User: A tryptophan sits in a loop between the helices of this site, on a DNA-binding helix-turn-helix protein from Bacillota. The binder is an antibody Fv.

Target sequence: MTISQAIGERILSLCKTRNITVNHLADMSGVWQSTLSEIVRGVSRNPRIKTLYQIATGFGMTLSEFLDFPEMNEVEFDDFN

Starting design: VH: EVQLVQSGAEVKKPGESLKISCKGSGYTSLQYWIGWVRQMPGKGLEWMGIIHLQFGHLRYSPSFQGQVTISADKSITTAYLQWSSLKASDTAMYYCARSAIENGEFQLHWGQGTLVTVSS VL: DIVMTQTPLSSPVTLGQPASISCRSSQSLVDFQGVQLLYWLQQRPGQPPRLLIYEGSRRFSGVPDRFSGSGAGTDFTLKISRVEAEDVGVYYCMQSYDQKWTFGGGTKVEIK

Structure prediction before any mutation:
């Protein structure tokens, strides 16, 4: 899977655990609903580190805690240019 | 208890500047939005814009873009609505509203309103 | 731009009888997860608005159960099962997609 797909799955997993919707996360994180939707649906290929920080903050996590999941270690990069 | 306390009523002349405030209390998180809403006398609600208190992300209604400035000072949990040059047509009630999620429930709490009267 | 149309503009109701308010949006208000981004507000005379219903049908804490919301997509309804004197005021629907708020024109509920 790509890095963006891994991030999207992480977001959905955390939302499920906390019993919140992605729309709720948008309110909590200050990230636009459209931006979160694009990340979660796999349309956004390169989420910005700043956006990931906001998402982590919305979950009450540090960025490092948010990124600390096994699938992150198996990501494939399809665009290095 | 969550409260939004707005600054007091204003009587101004056309061409004067004005900055009104909306101070929040009763919560510890800065992860919420403050929206500004105009209500002209006898009329409905009009969205003016919105700001995220934690991150300062800002969006204006097209009708109000360039007409007002929305800002916040998160250190005192206060949002602001500001005019550089008031017009008589700015006479209205102005509300702030807090949009947030707490304990899985959507919250939309409103300030008491600030009446702005602009007359020569 | 999303347009919100409320009907009726005025709803005079006999005390204790039901009231029904309709809100129609120009675009679907359902997000990709099926959440209805539609809200109902009450504004009593001389007071700021307050939240009644969020996400189409969820009643906000402390709101009496005589208030109910229904509908999906573009068509939404607020019902008051038995109107009380304190329910007099103006009711607004609101949408909030992408932190852009749009209000309906309002429906005045009054006792006849």
């Amino acid at each position: 899977m790509t890095i963006s797909q891994a991030i999207g799955e992480r977001i959905l997993s955390l939302c499920k655990t906390r019993n919140i919707t992605v729309n709720h996360l948008a309110d909590m994180s200050g990230v636009w609903q459209s931006t979160l939707s694009e990340i979660v649906r796999g349309v956004s290929r390169n989420p910005r580190i700043k956006t990931l920080y906001q998402i982590a903050t919305g979950f009450g996590m540090t960025l490092s805690e948010f990124l600390d999941f096994p699938e992150m270690n198996e990501v494939e990069f399809d665009d290095f240019n | 208890e969550v409260q939004l306390v707005q600054s007091g009523a204003e009587v101004k002349k056309p061409g004067e500047s004005l900055k009104i405030s909306c101070k929040g209390s009763g919560y510890t998180s800065l992860q919420y939005w403050i929206g500004w809403v105009r209500q002209m006398p006898g009329k409905g609600l009009e969205w003016m814009g919105i700001i995220h208190l934690q991150f300062g992300h800002l969006r204006y209604s097209p009708s109000f873009q360039g007409q007002v400035t929305i800002s916040a000072d998160k250190s005192i949990t206060t949002a602001y609505l500001q005019w550089s040059s008031l017009k008589a047509s700015d006479t209205a009630m102005y509300y702030c509203a807090r949009s947030a999620i707490e304990n899985g429930e959507f919250q939309l709490h409103w300030g008491q309103g600030t009446l702005v009267t602009v007359s020569s | 731009d999303i347009v919100m149309t409320q009907t009726p503009l005025s709803s005079p109701v006999t005390l204790g009888q039901p009231a029904s308010i309709s809100c129609r949006s120009s675009q679907s208000l359902v997000d990709f997860q099926g959440v209805q981004l539609l809200y109902w507000l009450q504004q009593r005379p001389g007071q700021p608005p307050r939240l009644l219903i969020y996400e189409g049908s969820r009643r906000f804490s402390g709101v009496p159960d005589r208030f109910s919301g229904s509908g999906a997509g573009t068509d939404f309804t607020l019902k008051i099962s038995r109107v009380e004197a304190e329910d007099v005021g103006v009711y607004y629907c609101m949408q909030s997609y992408d932190q852009k708020w749009t209000f309906g024109g309002g429906t005045k509920v009054e006792i006849k």

How do the two meet?

Expert: Every structure and every effect on binding described here is computed, with nothing measured. Residues are numbered sequentially along each chain, without an antibody numbering scheme.

The tryptophan is target Trp32, and VH Trp33, His57 and Arg59 gather around it together with VL Gln99. VH also reaches the target helix bearing Tyr53, Gln54 and Thr57, while VL covers target Thr21 to His24 and the helix beginning at Gln33. The starting design is our reference until another scores above it.

User: What does D98H in VL do?

Expert: Predicted binding is much weaker. In CDR-L3, Asp98 hydrogen bonds to the backbone of target Gln33 and Ser34 and to the Ser34 side chain, while its own backbone bonds to Gln33. Histidine cannot be placed with confidence, so its contacts are uncertain. A small carboxylate suits the exposed amides at the start of a helix, and losing that fit probably explains the cost. Asp98 stays.

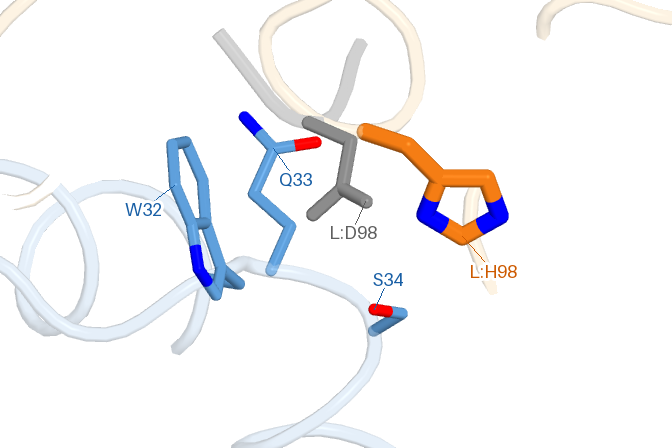
VL D98H beside target Trp32, Gln33 and Ser34, with the old side chain in gray, the new one in orange and target residues in blue. The close-ups each come from a single predicted structure, whose polar contacts are dashed; the text counts only contacts that most of the models share.

User: And H52T in VH?

Expert: This design scores about level with the reference. Histidine and threonine both rest against target Gly30 from CDR-H2, so the local contact changes little. Elsewhere, VL Gln99 loses its hydrogen bond to target Asp27, with no evident net cost. The replacement is not carried forward.

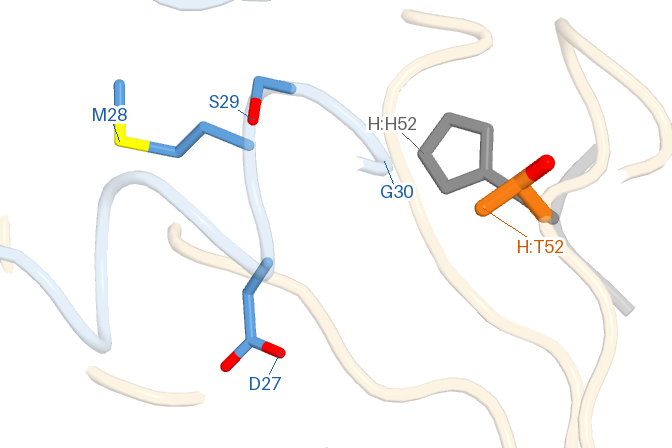
VH H52T with target Asp27, Met28, Ser29 and Gly30.

User: How does S99N in VH fare?

Expert: It is expected to enhance affinity. Serine at this CDR-H3 position only grazes target Asp27, whereas asparagine forms a hydrogen bond with it. The longer side chain plausibly brings a donor within reach of the carboxylate. VL Tyr97 also gains contact with target Ser34. This design becomes the reference.

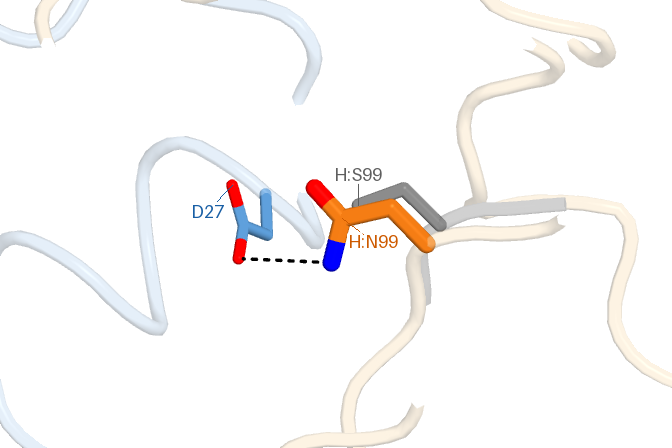
VH S99N next to target Asp27.

User: What happens with E55A in VL?

Expert: The modelled interface deteriorates. Glu55 in CDR-L2 hydrogen bonds to target His24, and alanine makes no lasting contact with the target. A methyl group has neither the reach nor the acceptor atoms to engage the imidazole, which likely accounts for the loss. The reference keeps Glu55.

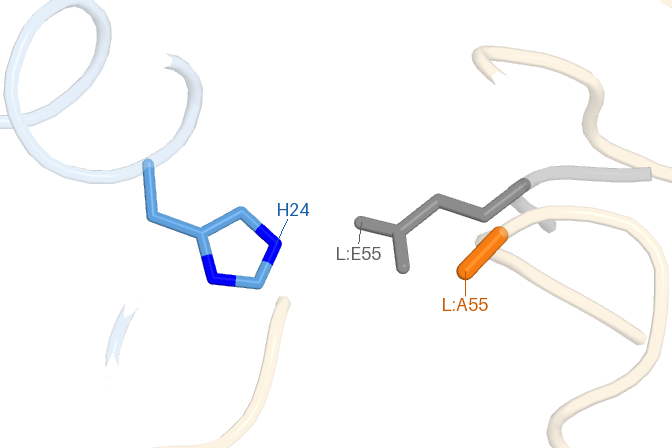
VL E55A next to target His24.

User: What about H52F in VH?

Expert: Predicted binding is stronger. Histidine lies against target Gly30 alone, but phenylalanine spreads across Met28, Ser29 and Gly30. Glycine leaves the backbone exposed, and a broad, flat, nonpolar ring seems to cover this turn well. Nearby, VH Gln31 gains a hydrogen bond to the backbone of target Met28, while VH Phe55 gives up its contact with Ser29. H52F joins S99N in the reference.

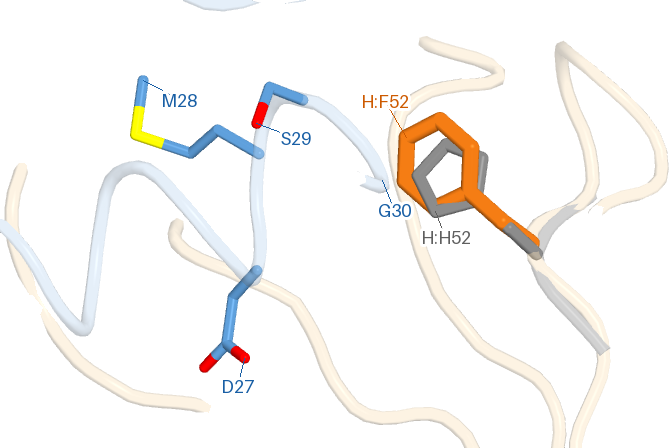
VH H52F alongside the target stretch from Asp27 to Gly30.

User: What is the effect of H57N in VH?

Expert: The modelled interface improves. In the current reference, His57 of CDR-H2 touches target Gln54 and hydrogen bonds to it. Asparagine keeps a bond to Gln54, adds one to the backbone of target Gly30, and nestles against Gly30 and Trp32. Its compact amide, both donor and acceptor, appears suited to bridging the loop and the neighbouring helix. VH Trp33 also shifts its hydrogen bond from the backbone of target Asp27 to that of Ala26. The reference now includes H57N.

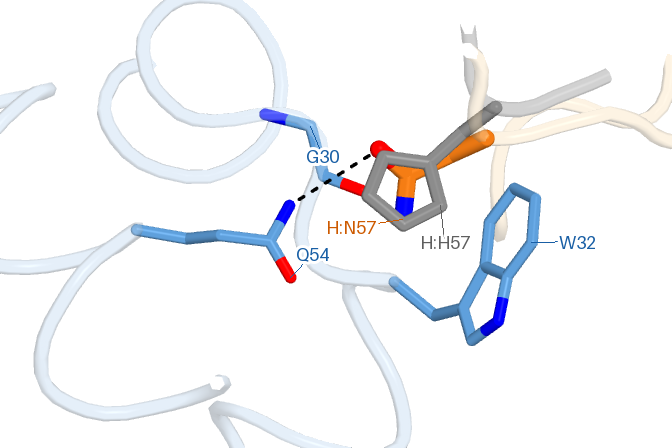
VH H57N among target Gly30, Trp32 and Gln54.

User: How does F52E in VH compare?

Expert: It scores below the reference. Glutamate retains the contact with target Gly30 but loses those with Met28 and Ser29. VH Asn57 no longer sits against target Gly30 or bonds to Gln54, and the bond from VH Trp33 moves back from target Ala26 to Asp27. Reduced coverage and a disturbed neighbour may both contribute. Phe52 stays.

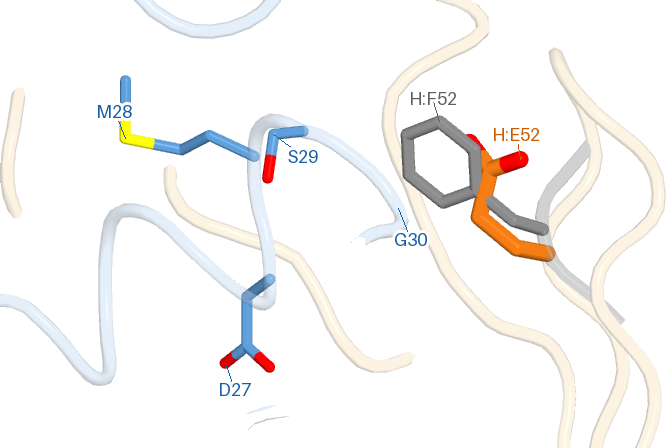
VH F52E near target Asp27, Met28, Ser29 and Gly30.

User: And Q31L in VH?

Expert: Predicted binding is essentially unchanged. Gln31 in CDR-H1 hydrogen bonds to the backbone of target Met28, while leucine leans on target Thr57 instead. Trading a polar contact for a nonpolar one seems to come out even, and the reference keeps glutamine.

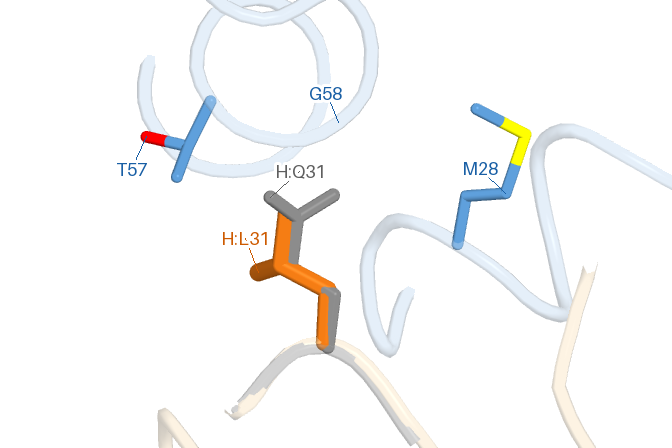
VH Q31L with target Met28, Thr57 and Gly58.

User: What does E105K in VH do?

Expert: It is expected to leave affinity about the same. Neither glutamate nor lysine holds a persistent contact with the target from this CDR-H3 position, which is probably why even a charge reversal matters so little. The reference is unchanged.

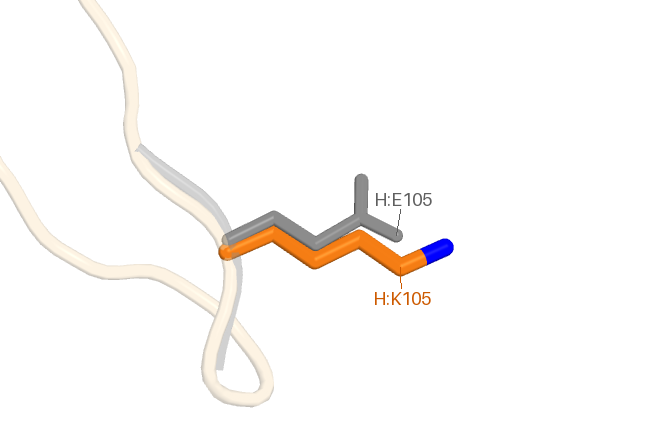
VH E105K, with no target residue close enough to be drawn.

User: What comes of F52S in VH?

Expert: The modelled interface deteriorates sharply. Where phenylalanine covers target Met28 to Gly30, serine only brushes Gly30, and VH Asn57 loses its close fit against that glycine too. VH Phe55 regains target Ser29 and VL Gln99 adds a bond to the backbone of target Gln33, but these do not compensate. Serine presumably leaves bare the surface that the ring covers. Phe52 is retained.

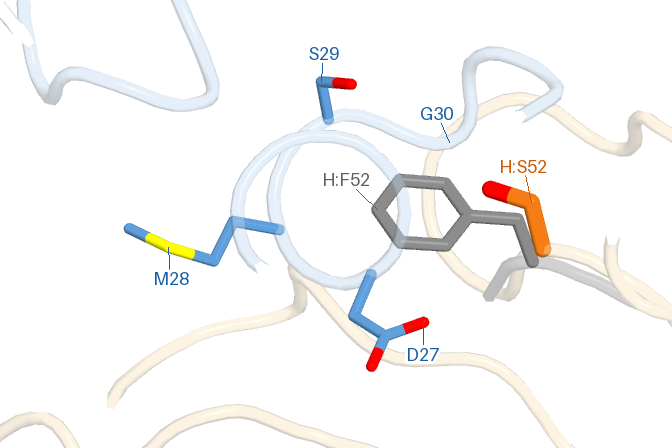
VH F52S beside target residues Asp27 through Gly30.

User: And F52L in VH?

Expert: This replacement is expected to reduce affinity greatly. Leucine loses the ring's contact with target Met28 and makes only glancing contact with Ser29 and Gly30. VH Gln31 loses its bond to target Met28. VH Trp33 stops resting on target Asp27, although its hydrogen bond moves there from the Ala26 backbone. New contacts from VL Asp98 to target Trp32 and Gln33 do not make up the difference.

Hydrophobicity alone therefore seems insufficient, and the flat shape of the ring probably matters. The contacts do not clearly explain why glutamate costs less than leucine. Phe52 remains in the reference.

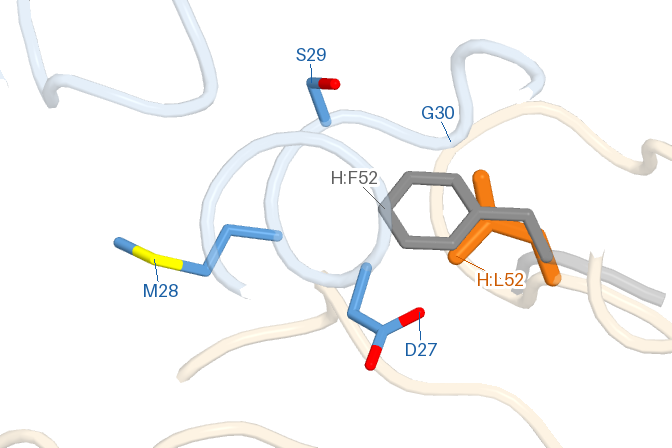
VH F52L with the target segment from Asp27 to Gly30.

User: How about Q36N in VL?

Expert: The design scores roughly the same as the reference. This CDR-L1 position does not engage the target consistently with either amide, so shortening the side chain has little to disturb. Gln36 stays.

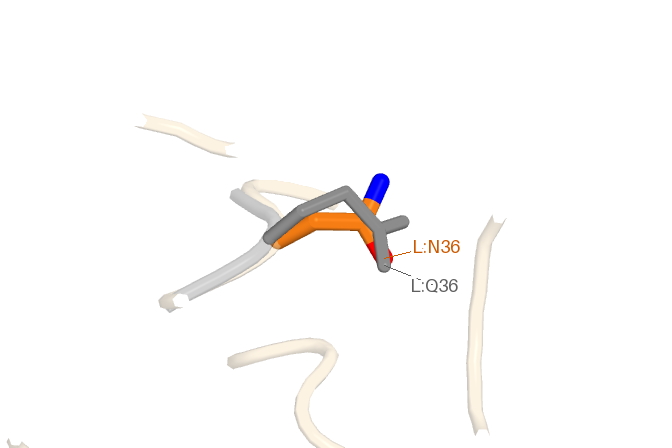
VL Q36N, which has no target residue near enough to show.

User: What happens with G104E in VH?

Expert: Predicted binding hardly moves. Gly104 in CDR-H3 skims target Ile20 and His24, whereas glutamate reaches target Asn19, touching it and forming a hydrogen bond. A bond at the rim may only just repay the cost of ordering a flexible, charged side chain and stripping its water. The replacement is not kept.

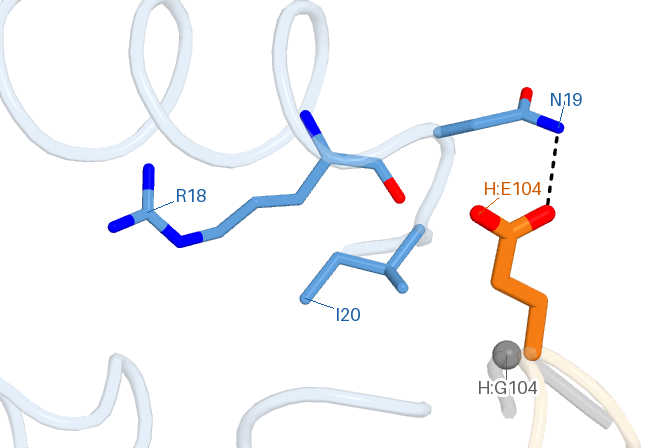
VH G104E near target Arg18, Asn19 and Ile20.

User: How does D98Y in VL fare?

Expert: It is expected to reduce affinity. Tyrosine preserves the bond from its own backbone to target Gln33 and lies against Gln33 and Ser34. However, aspartate's bonds to their backbone and to the Ser34 hydroxyl are gone. VL Tyr97 loses contact with target Gln33, and VL Gln99 gives up its bond to target Asp27 while engaging Gln33. As with histidine here, a ring appears to be a poor substitute for the carboxylate's hydrogen bonds. Asp98 is retained.

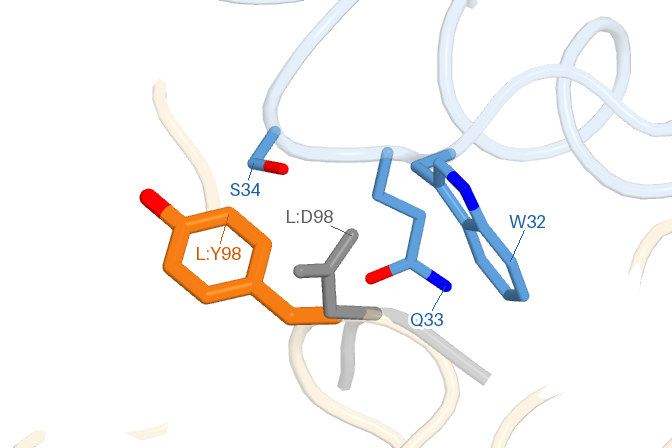
VL D98Y alongside target Trp32, Gln33 and Ser34.

User: What about Q33W in VL?

Expert: Predicted binding is weaker. VL Gln33, in CDR-L1, touches target Val22 and hydrogen bonds to its backbone. Tryptophan contacts target Val22 and Val40 but lacks that bond, and neighbouring VL Phe32 loses its hold on target Val22 and Ser37. The bulky indole may be crowding the phenylalanine as well as sacrificing a polar anchor. The reference keeps glutamine.

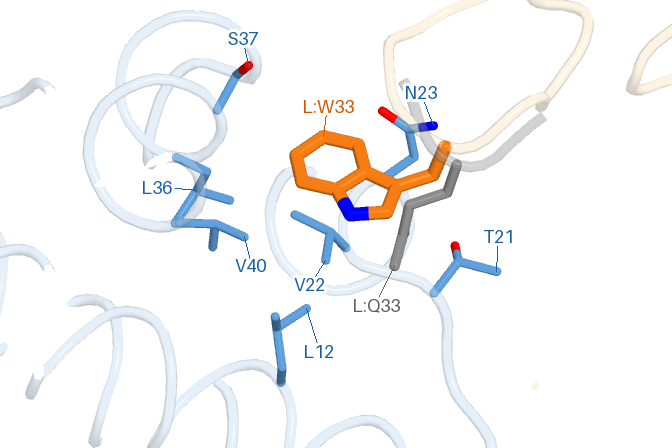
VL Q33W among target residues including Val22, Asn23, Ser37 and Val40.

User: Which design comes out best overall?

Expert: The one carrying H52F+H57N+S99N in VH, with VL unchanged. Its predicted binding is much stronger than that of the starting design, and its interface is modelled with confidence.

Final design: VH: EVQLVQSGAEVKKPGESLKISCKGSGYTSLQYWIGWVRQMPGKGLEWMGIIFLQFGNLRYSPSFQGQVTISADKSITTAYLQWSSLKASDTAMYYCARNAIENGEFQLHWGQGTLVTVSS VL: DIVMTQTPLSSPVTLGQPASISCRSSQSLVDFQGVQLLYWLQQRPGQPPRLLIYEGSRRFSGVPDRFSGSGAGTDFTLKISRVEAEDVGVYYCMQSYDQKWTFGGGTKVEIK

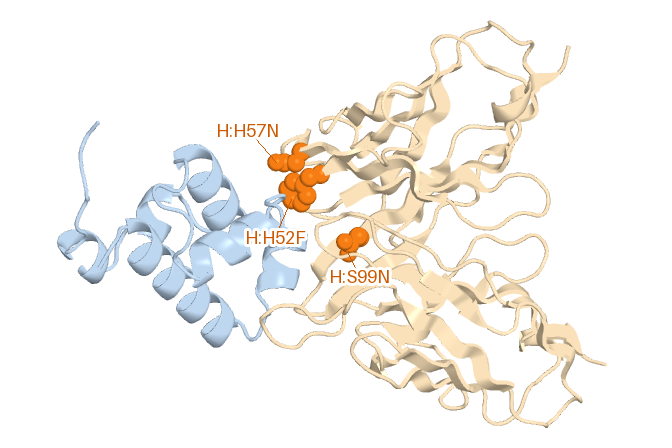
The whole final complex, with the target in pale blue, the binder in pale orange and the side chains that differ from the start as orange spheres.

User: So what does this target want from a binder?

Expert: The predictions favor close coverage of the turn around target Gly30 and hydrogen bonds to exposed backbone. In VH, that means a flat phenyl ring at position 52 and a short amide at 57 linking target Gly30 and Gln54, with Trp33 and Arg59 against target Trp32. Asparagine is also favored at VH 99, although its bond to target Asp27 is not among the final model's steady contacts.

In VL, they favor polar anchors: Asp98 for target Gln33 and Ser34, Glu55 for target His24, and Gln33 for the backbone of target Val22. The replacements at VH 31, 104 and 105 and at VL 36 make little difference. The predictions argue against small, branched or acidic side chains in place of VH Phe52, and against trading the VL anchors for bulky rings or a side chain too short to reach its partner.